Scientist: The target is a response regulator receiver domain protein from Acetobacteraceae: MVAHLPDDDTQPTILVVEDETVVRMVTVAMLEDMGFRAEEAANANAAIACLNPARGRPRAVLLDINVPGAQGRDMVSEIRAVWPDLPVVIASGADPEELRLRFRGRQQIDILPKPYANAELRDALGRLGL

The starting nanobody, numbered sequentially, is: QVQLQESGGGLVQAGGSLRLSCAASGSLSAFDIVGWYRQAPGKQRELVAVIYRGRKKYADSVKGRFTISRDNAKNTVYLQMDSLRPEDTAVYYCNAGPVPSLDDQYWGQGTQVTVSS

Predicted structure:
Amino acid sequence: MVAHLPDDDTQPTILVVEDETVVRMVTVAMLEDMGFRAEEAANANAAIACLNPARGRPRAVLLDINVPGAQGRDMVSEIRAVWPDLPVVIASGADPEELRLRFRGRQQIDILPKPYANAELRDALGRLGL
Amino acid sequence: QVQLQESGGGLVQAGGSLRLSCAASGSLSAFDIVGWYRQAPGKQRELVAVIYRGRKKYADSVKGRFTISRDNAKNTVYLQMDSLRPEDTAVYYCNAGPVPSLDDQYWGQGTQVTVSS
Repeated sequence: MVAHLPDDDTQPTILVVEDETVVRMVTVAMLEDMGFRAEEAANANAAIACLNPARGRPRAVLLDINVPGAQGRDMVSEIRAVWPDLPVVIASGADPEELRLRFRGRQQIDILPKPYANAELRDALGRLGL
Repeated sequence: QVQLQESGGGLVQAGGSLRLSCAASGSLSAFDIVGWYRQAPGKQRELVAVIYRGRKKYADSVKGRFTISRDNAKNTVYLQMDSLRPEDTAVYYCNAGPVPSLDDQYWGQGTQVTVSS
């Protein structure tokens, strides 16, 4: 038995995928203030490693699609190959309209434009049921 | 507008210590985030240490050797640097802002730290 993660329902875990240390630190603090635990990944391969089933299922992923190693990859499909219905918030400085078209028709996806504050993050998570 | 001015840099032998100070012209308590960055010749500016609402983070290369602190009464941010190494040689910049948006950050002009073998 792997004892790395507690039960998601007691204090759910959000995986934060963000390469900029300060942005990641502030985002983790916002999530903890909301009552979540946070796991951190600074690149695409670290993000996939954090999703290993032996570590337990996170409640959602907050994903910057521009982290190192993500170019040319469909990170949402890779995440969902491990956890098929895992909610994903896409955090990006890219044009929100381009992102909405890119993820059009995919369930349990929300777009969160960077920069964001506590209220925008809470609203995005709330739209996904958190 | 807030202005930040670093001081305390200089030449020091490896294994030595320096304390950098960053004086703010306005009230530092208005800023949720304060930090230190550094830039060595030919390299990109990199994070050294940051405080956000009492939470501290350090670059892996400086953990256990450097300590960031702030004194709101003196409008000053500090970086205590112990066990200095030649690879710590860089211009050190102070940074502060009210929110995590990088567009609203204030930067100092920098202070040179040189660590000799």

All structures and effects of sequence changes here are computed, not measured.

Scientist: In the nanobody's CDR2, Arg55 touches target Ala29 and forms salt bridges with Glu32 and Asp33; CDR3's Leu102 has no steady contact. Which way does R55S+L102W move binding?

Colleague: Predicted binding deteriorates, with no reliable pose, so the starting design remains the current lead. Serine cannot keep those salt bridges, though the bulky tryptophan may also contribute.

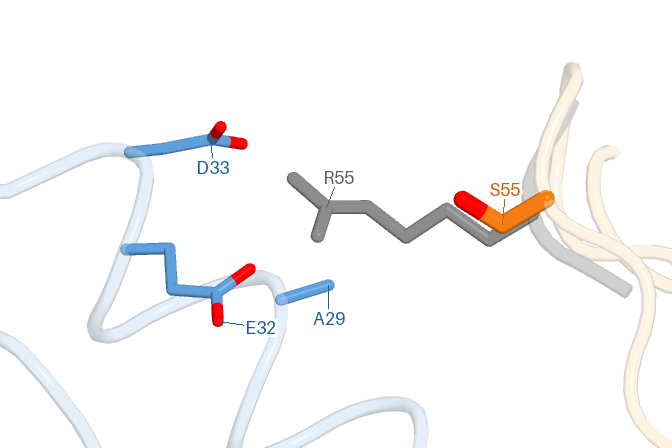
R55S on the earlier pose near target Ala29, Glu32 and Asp33, with the old side chain gray, the new orange and target residues blue. Only one of the repeated predictions is pictured each time, with dashes for its possible hydrogen bonds; only those that persist from model to model count as bonds in the text.

Scientist: In CDR3, Ser101 touches target Pro115, while Val99 and Asp103 lack steady contacts. Would V99A+S101N+D103N disrupt binding?

Colleague: No, it enhances predicted binding and becomes the current lead. Ala99 meets target Val26, Asn101 loses contact and Asn103 grazes Pro115. Binder Pro100 trades Val26 for Met30 and Ala117, and Leu102 reaches Val22. The loop may fit this hydrophobic surface better.

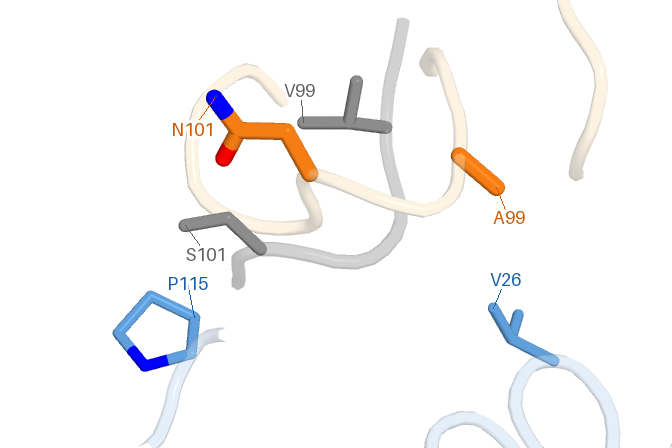
V99A and S101N beside target Val26 and Pro115.

Scientist: Is R53I+A99I+N103T a gain-of-affinity combination? CDR2's Arg53 pairs with target Asp33, Ala99 touches Val26 and Asn103 grazes Pro115.

Colleague: No, predicted affinity falls sharply. None of the new residues holds a contact, and binder Lys57 loses its salt bridge to target Glu40. Removing Arg53's charge or crowding position 99 could be responsible.

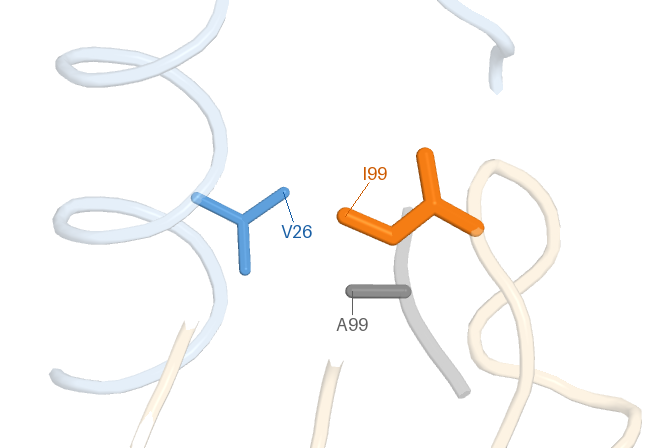
A99I beside target Val26.

Scientist: CDR2's Tyr52 lies against target Met25, Val26 and Ala29. Lys57 touches Thr21 and Met25 and pairs with Glu40, near the like-charged Arg24. Asn103 still grazes Pro115. Would Y52I+K57Y+N103M bind less well than the current lead?

Colleague: Yes, far less well in the prediction, with no dependable pose. Losing both a broad ring and a salt bridge probably undermines CDR2's hold.

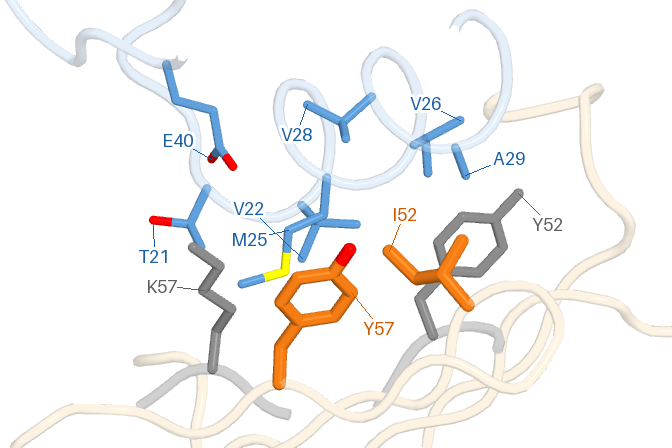
Y52I and K57Y near target Thr21, Met25, Val26, Ala29 and Glu40.

Scientist: Pro100 contacts target Met30 and Ala117, and Asn103 skims Pro115. What does P100I+N103L do?

Colleague: Modelled binding deteriorates. Ile100 keeps only Ala117, and Leu103 finds no steady partner. Small gains elsewhere apparently fail to compensate for the lost contacts.

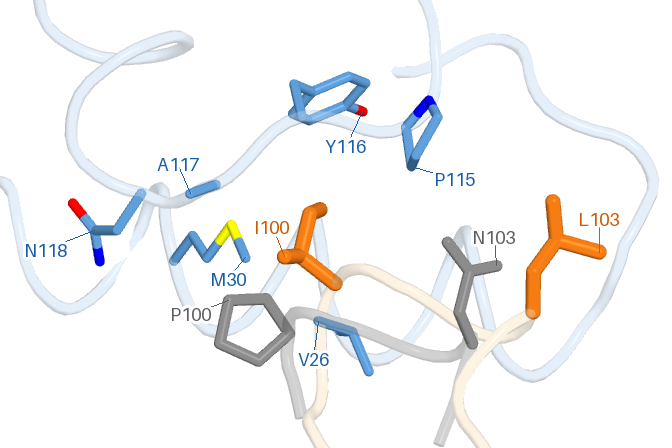
P100I and N103L near target Met30, Pro115 and Ala117.

Scientist: Asn101 has no steady contact, and Asn103 only brushes target Pro115. Would reverting both, N101S+N103D, disrupt binding?

Colleague: Yes, predicted binding weakens. Neither restored residue holds a contact, so the cause is unclear, but Ala99 alone seems insufficient for the earlier gain.

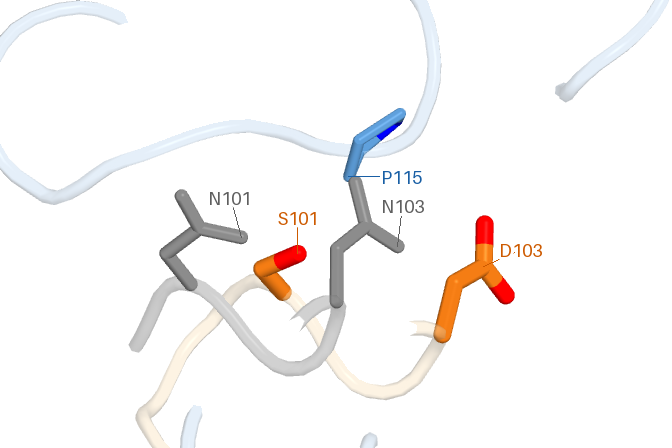
N101S and N103D near target Pro115.

Scientist: Does Y52H+R53Y gain affinity? Tyr52 covers target Met25, Val26 and Ala29, and Arg53 pairs with Asp33.

Colleague: No, computed affinity drops steeply, and the pose becomes uncertain. Histidine offers less hydrophobic surface, and tyrosine cannot replace arginine's charge; either could matter.

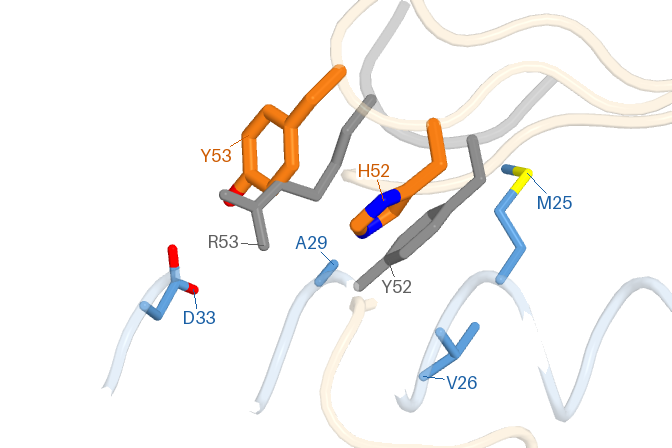
Y52H and R53Y near target Met25, Val26, Ala29 and Asp33.

Scientist: Would Y52R+R55F+A99S bind less well? Besides Tyr52's patch, it affects Arg55's salt bridge to target Glu32 and Ala99's contact with Val26.

Colleague: Yes, much less well by prediction, with no convincing placement. Putting charge against hydrophobic residues while removing it beside an acid is a likely mismatch.

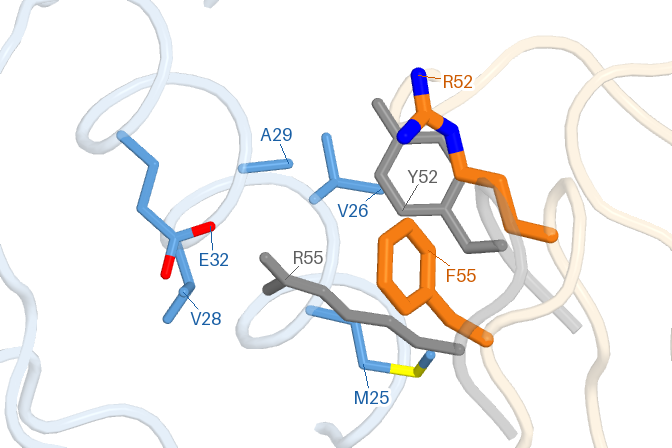
Y52R and R55F on the earlier pose near target Met25, Val26, Ala29 and Glu32.

Scientist: CDR2's Val50 touches target Val22 and Met25, while Pro100 touches Met30 and Ala117. Which direction does V50F+P100S take?

Colleague: Predicted binding improves, making this the current lead. The pose shifts: Phe50 spans target Met25, Val26 and Ala29, Tyr52 moves over to Met30 and Asp33, and Ser100 retains Ala117. The added ring plausibly lets two aromatics share the helix face, though serine may help too.

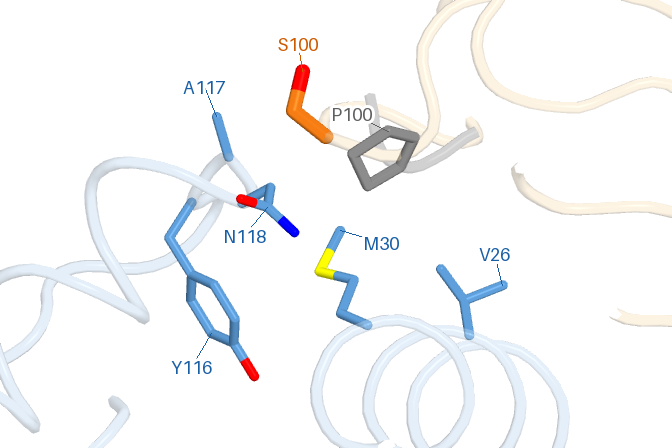
P100S near target Met30, Tyr116 and Ala117.

Scientist: Arg55 now rests against target Glu32 and Asp33, hydrogen bonding to Glu32's backbone. Leu102 contacts Val22, Val23 and Val26. Would R55G+L102I disrupt binding?

Colleague: Yes, severely in the prediction, leaving no trustworthy pose. Glycine removes the side chain facing the acids, and isoleucine's earlier branching may fit the valines poorly.

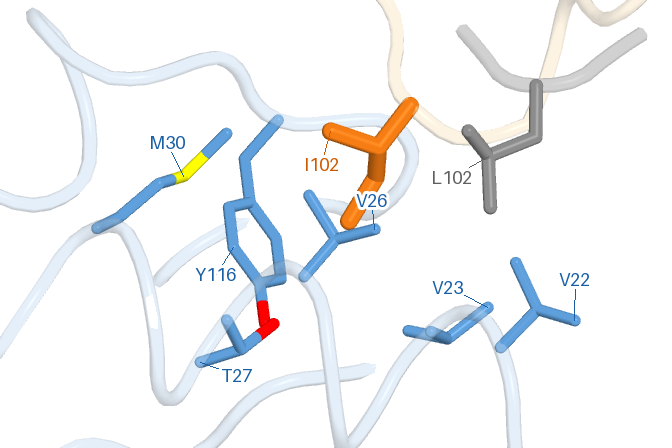
L102I near target Val22, Val23 and Val26.

Scientist: CDR1's Ile33 brushes target Val26, and Phe50 covers Met25, Val26 and Ala29. Does I33V+F50R raise affinity?

Colleague: No, expected affinity falls greatly, and no clear pose emerges. Burying arginine against that nonpolar patch is the likelier culprit, although it isn't tested alone.

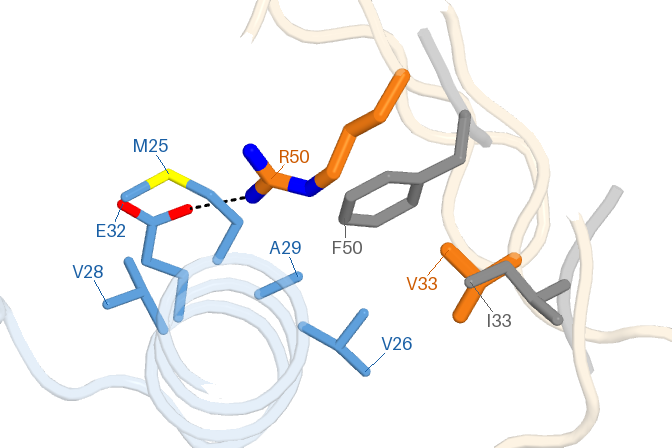
I33V and F50R near target Met25, Val26 and Ala29.

Scientist: CDR2's Tyr58 grazes target Met25, and Ser100 touches Ala117. Would Y58Q+S100E bind less well than the current lead?

Colleague: Yes, it is predicted to bind less well. Both contacts persist, so they don't explain the decline.

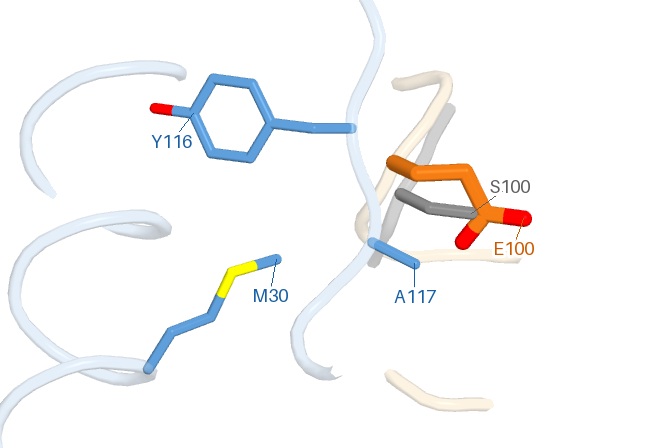
S100E near target Met30, Tyr116 and Ala117.

Scientist: Tyr52 now touches target Ala29, Met30 and Asp33 and hydrogen bonds to Asn118; Arg55 still engages Glu32 and Asp33. How does Y52N+R55Y fare?

Colleague: Modelled binding deteriorates badly, without a reliable pose. Asparagine is probably too short to reproduce the ring's packing and hydrogen bond, and the tyrosine at 55 may add to the damage.

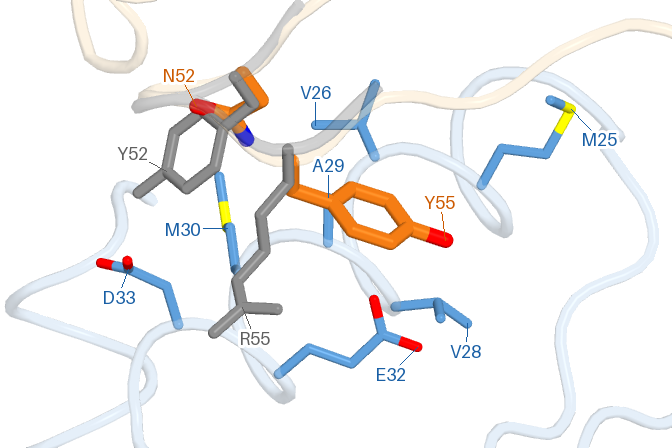
Y52N and R55Y on the earlier pose near target Ala29, Met30, Glu32 and Asp33.

Scientist: Would R55H+D104R disrupt binding? Arg55 has those same contacts, and CDR3's Asp104 has no steady partner.

Colleague: No, predicted binding is enhanced, and this mutant becomes the current lead. His55 stays against target Glu32 and Asp33 and hydrogen bonds to Asp33. Arg104 makes no steady contact, but its charge might suit the acidic target. Neither change can take sole credit.

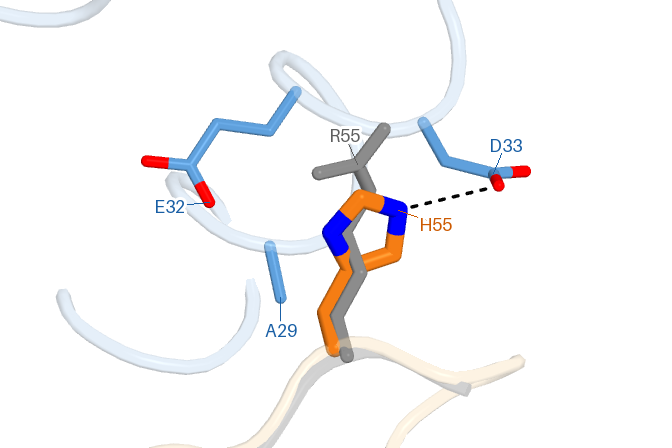
R55H beside target Ala29, Glu32 and Asp33.

Scientist: Arg53 pairs with target Asp33, Lys57 now touches Ala29 and pairs with Glu32, and Leu102 meets Val22, Val23 and Val26. Is R53S+K57N+L102V an affinity gain?

Colleague: No, it greatly reduces predicted affinity, and the placement is unresolved. Removing two salt bridges while shortening a hydrophobic anchor probably leaves too little holding it.

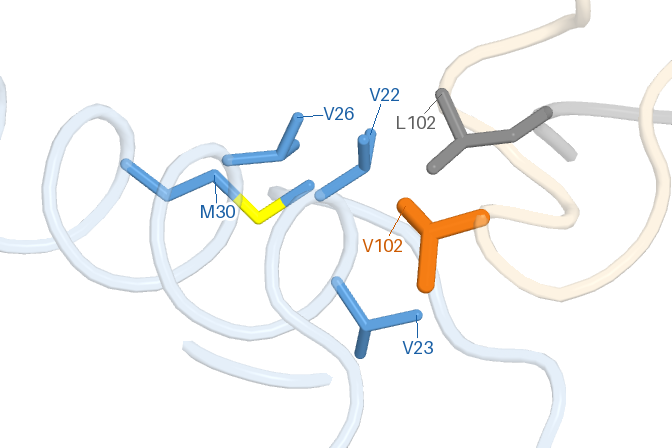
L102V near target Val22, Val23 and Val26.

Scientist: Phe50 covers target Met25, Val26 and Ala29, CDR2's Ala59 skims Met25, and Ser100 touches Ala117. Would F50Y+A59Y+S100W bind less well?

Colleague: Yes, far less well as modelled, with no credible pose. All three residues grow, so crowding is plausible, as is a cost for burying Tyr50's hydroxyl.

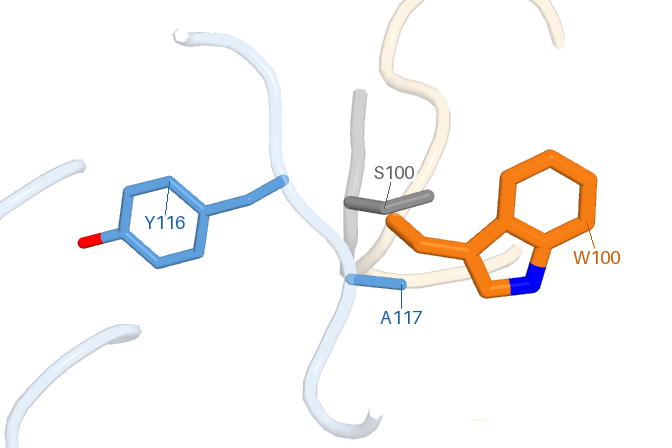
S100W on the earlier pose near target Tyr116 and Ala117.

Scientist: Which way does F50V+H55R+Y58F go? Phe50 has that same patch, His55 engages target Glu32 and Asp33, and Tyr58 grazes Met25.

Colleague: Predicted binding deteriorates. The pose shifts, Val50 keeps only target Met25, and Phe58 loses contact. Arg55 forms a salt bridge with Glu32, apparently too little to offset the lost packing.

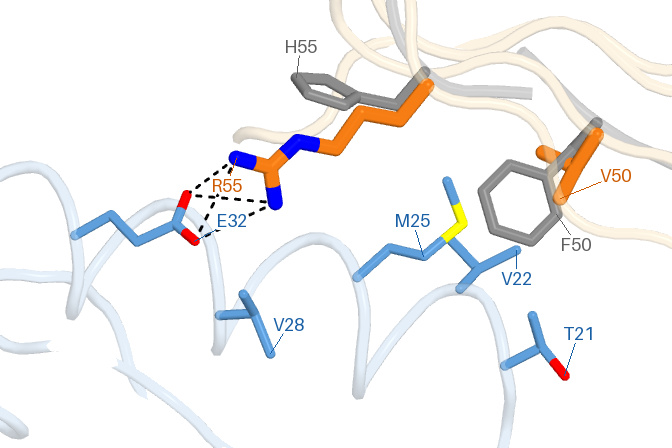
F50V and H55R near target Val22, Met25 and Glu32, with the old binder laid onto the new pose.

Scientist: Would F50V+G97Q disrupt binding? Phe50 spans target Met25, Val26 and Ala29, while CDR3's Gly97 has no steady contact.

Colleague: Yes, computed binding weakens. Gln97 brushes target Val22, the pose shifts, Val50 again holds only Met25, and Tyr52 loses Met30. Both mutants restoring valine decline similarly, suggesting that phenylalanine helps set the pose.

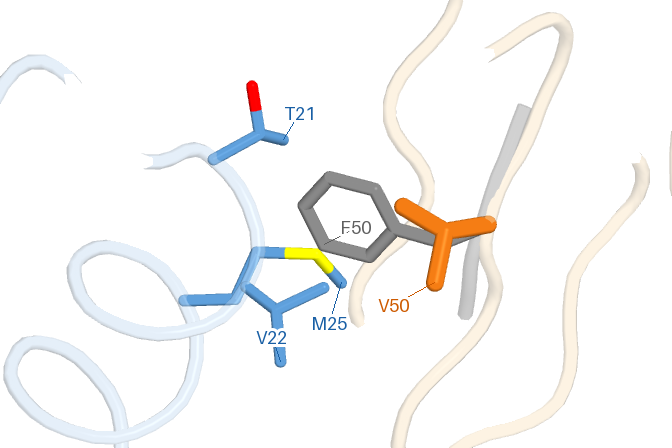
F50V near target Thr21, Val22 and Met25, with the old binder laid onto the new pose.

Scientist: Which design comes out best overall?

Colleague: The current lead, carrying V50F+R55H+V99A+P100S+S101N+D103N+D104R. Its predicted binding is far better than the start's, with a confidently modelled interface: QVQLQESGGGLVQAGGSLRLSCAASGSLSAFDIVGWYRQAPGKQRELVAFIYRGHKKYADSVKGRFTISRDNAKNTVYLQMDSLRPEDTAVYYCNAGPASNLNRQYWGQGTQVTVSS

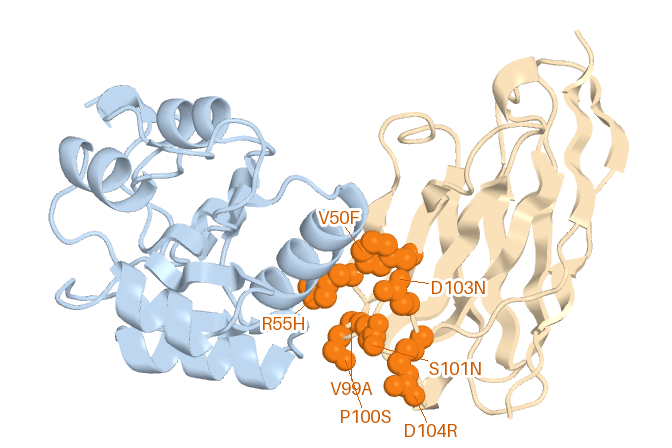
The whole final complex, target pale blue and binder pale orange, with side chains that differ from the start as orange spheres.

Scientist: What does this target want from a binder?

Colleague: The predictions favor hydrophobic cover for its helix face: binder Phe50 over target Met25, Val26 and Ala29, Leu102 against Val22, Val23 and Val26, and support from Ile33 and framework Leu47. Binder Tyr52 supplies both a ring against target Ala29 and Met30 and a hydrogen bond to Asn118.

The target's acidic edge suits positive charges and hydrogen bond donors, with binder Arg53 and His55 at Asp33 and Lys57 at Glu32. In CDR3, small residues at 99 and 100 are favored.

Since every mutant combines changes, the warnings are inferences: avoid replacing Tyr52, putting charge or a small residue at 50, reshaping Leu102, adding bulk at 99 or 100, or stripping the side chains that meet target Glu32 and Asp33.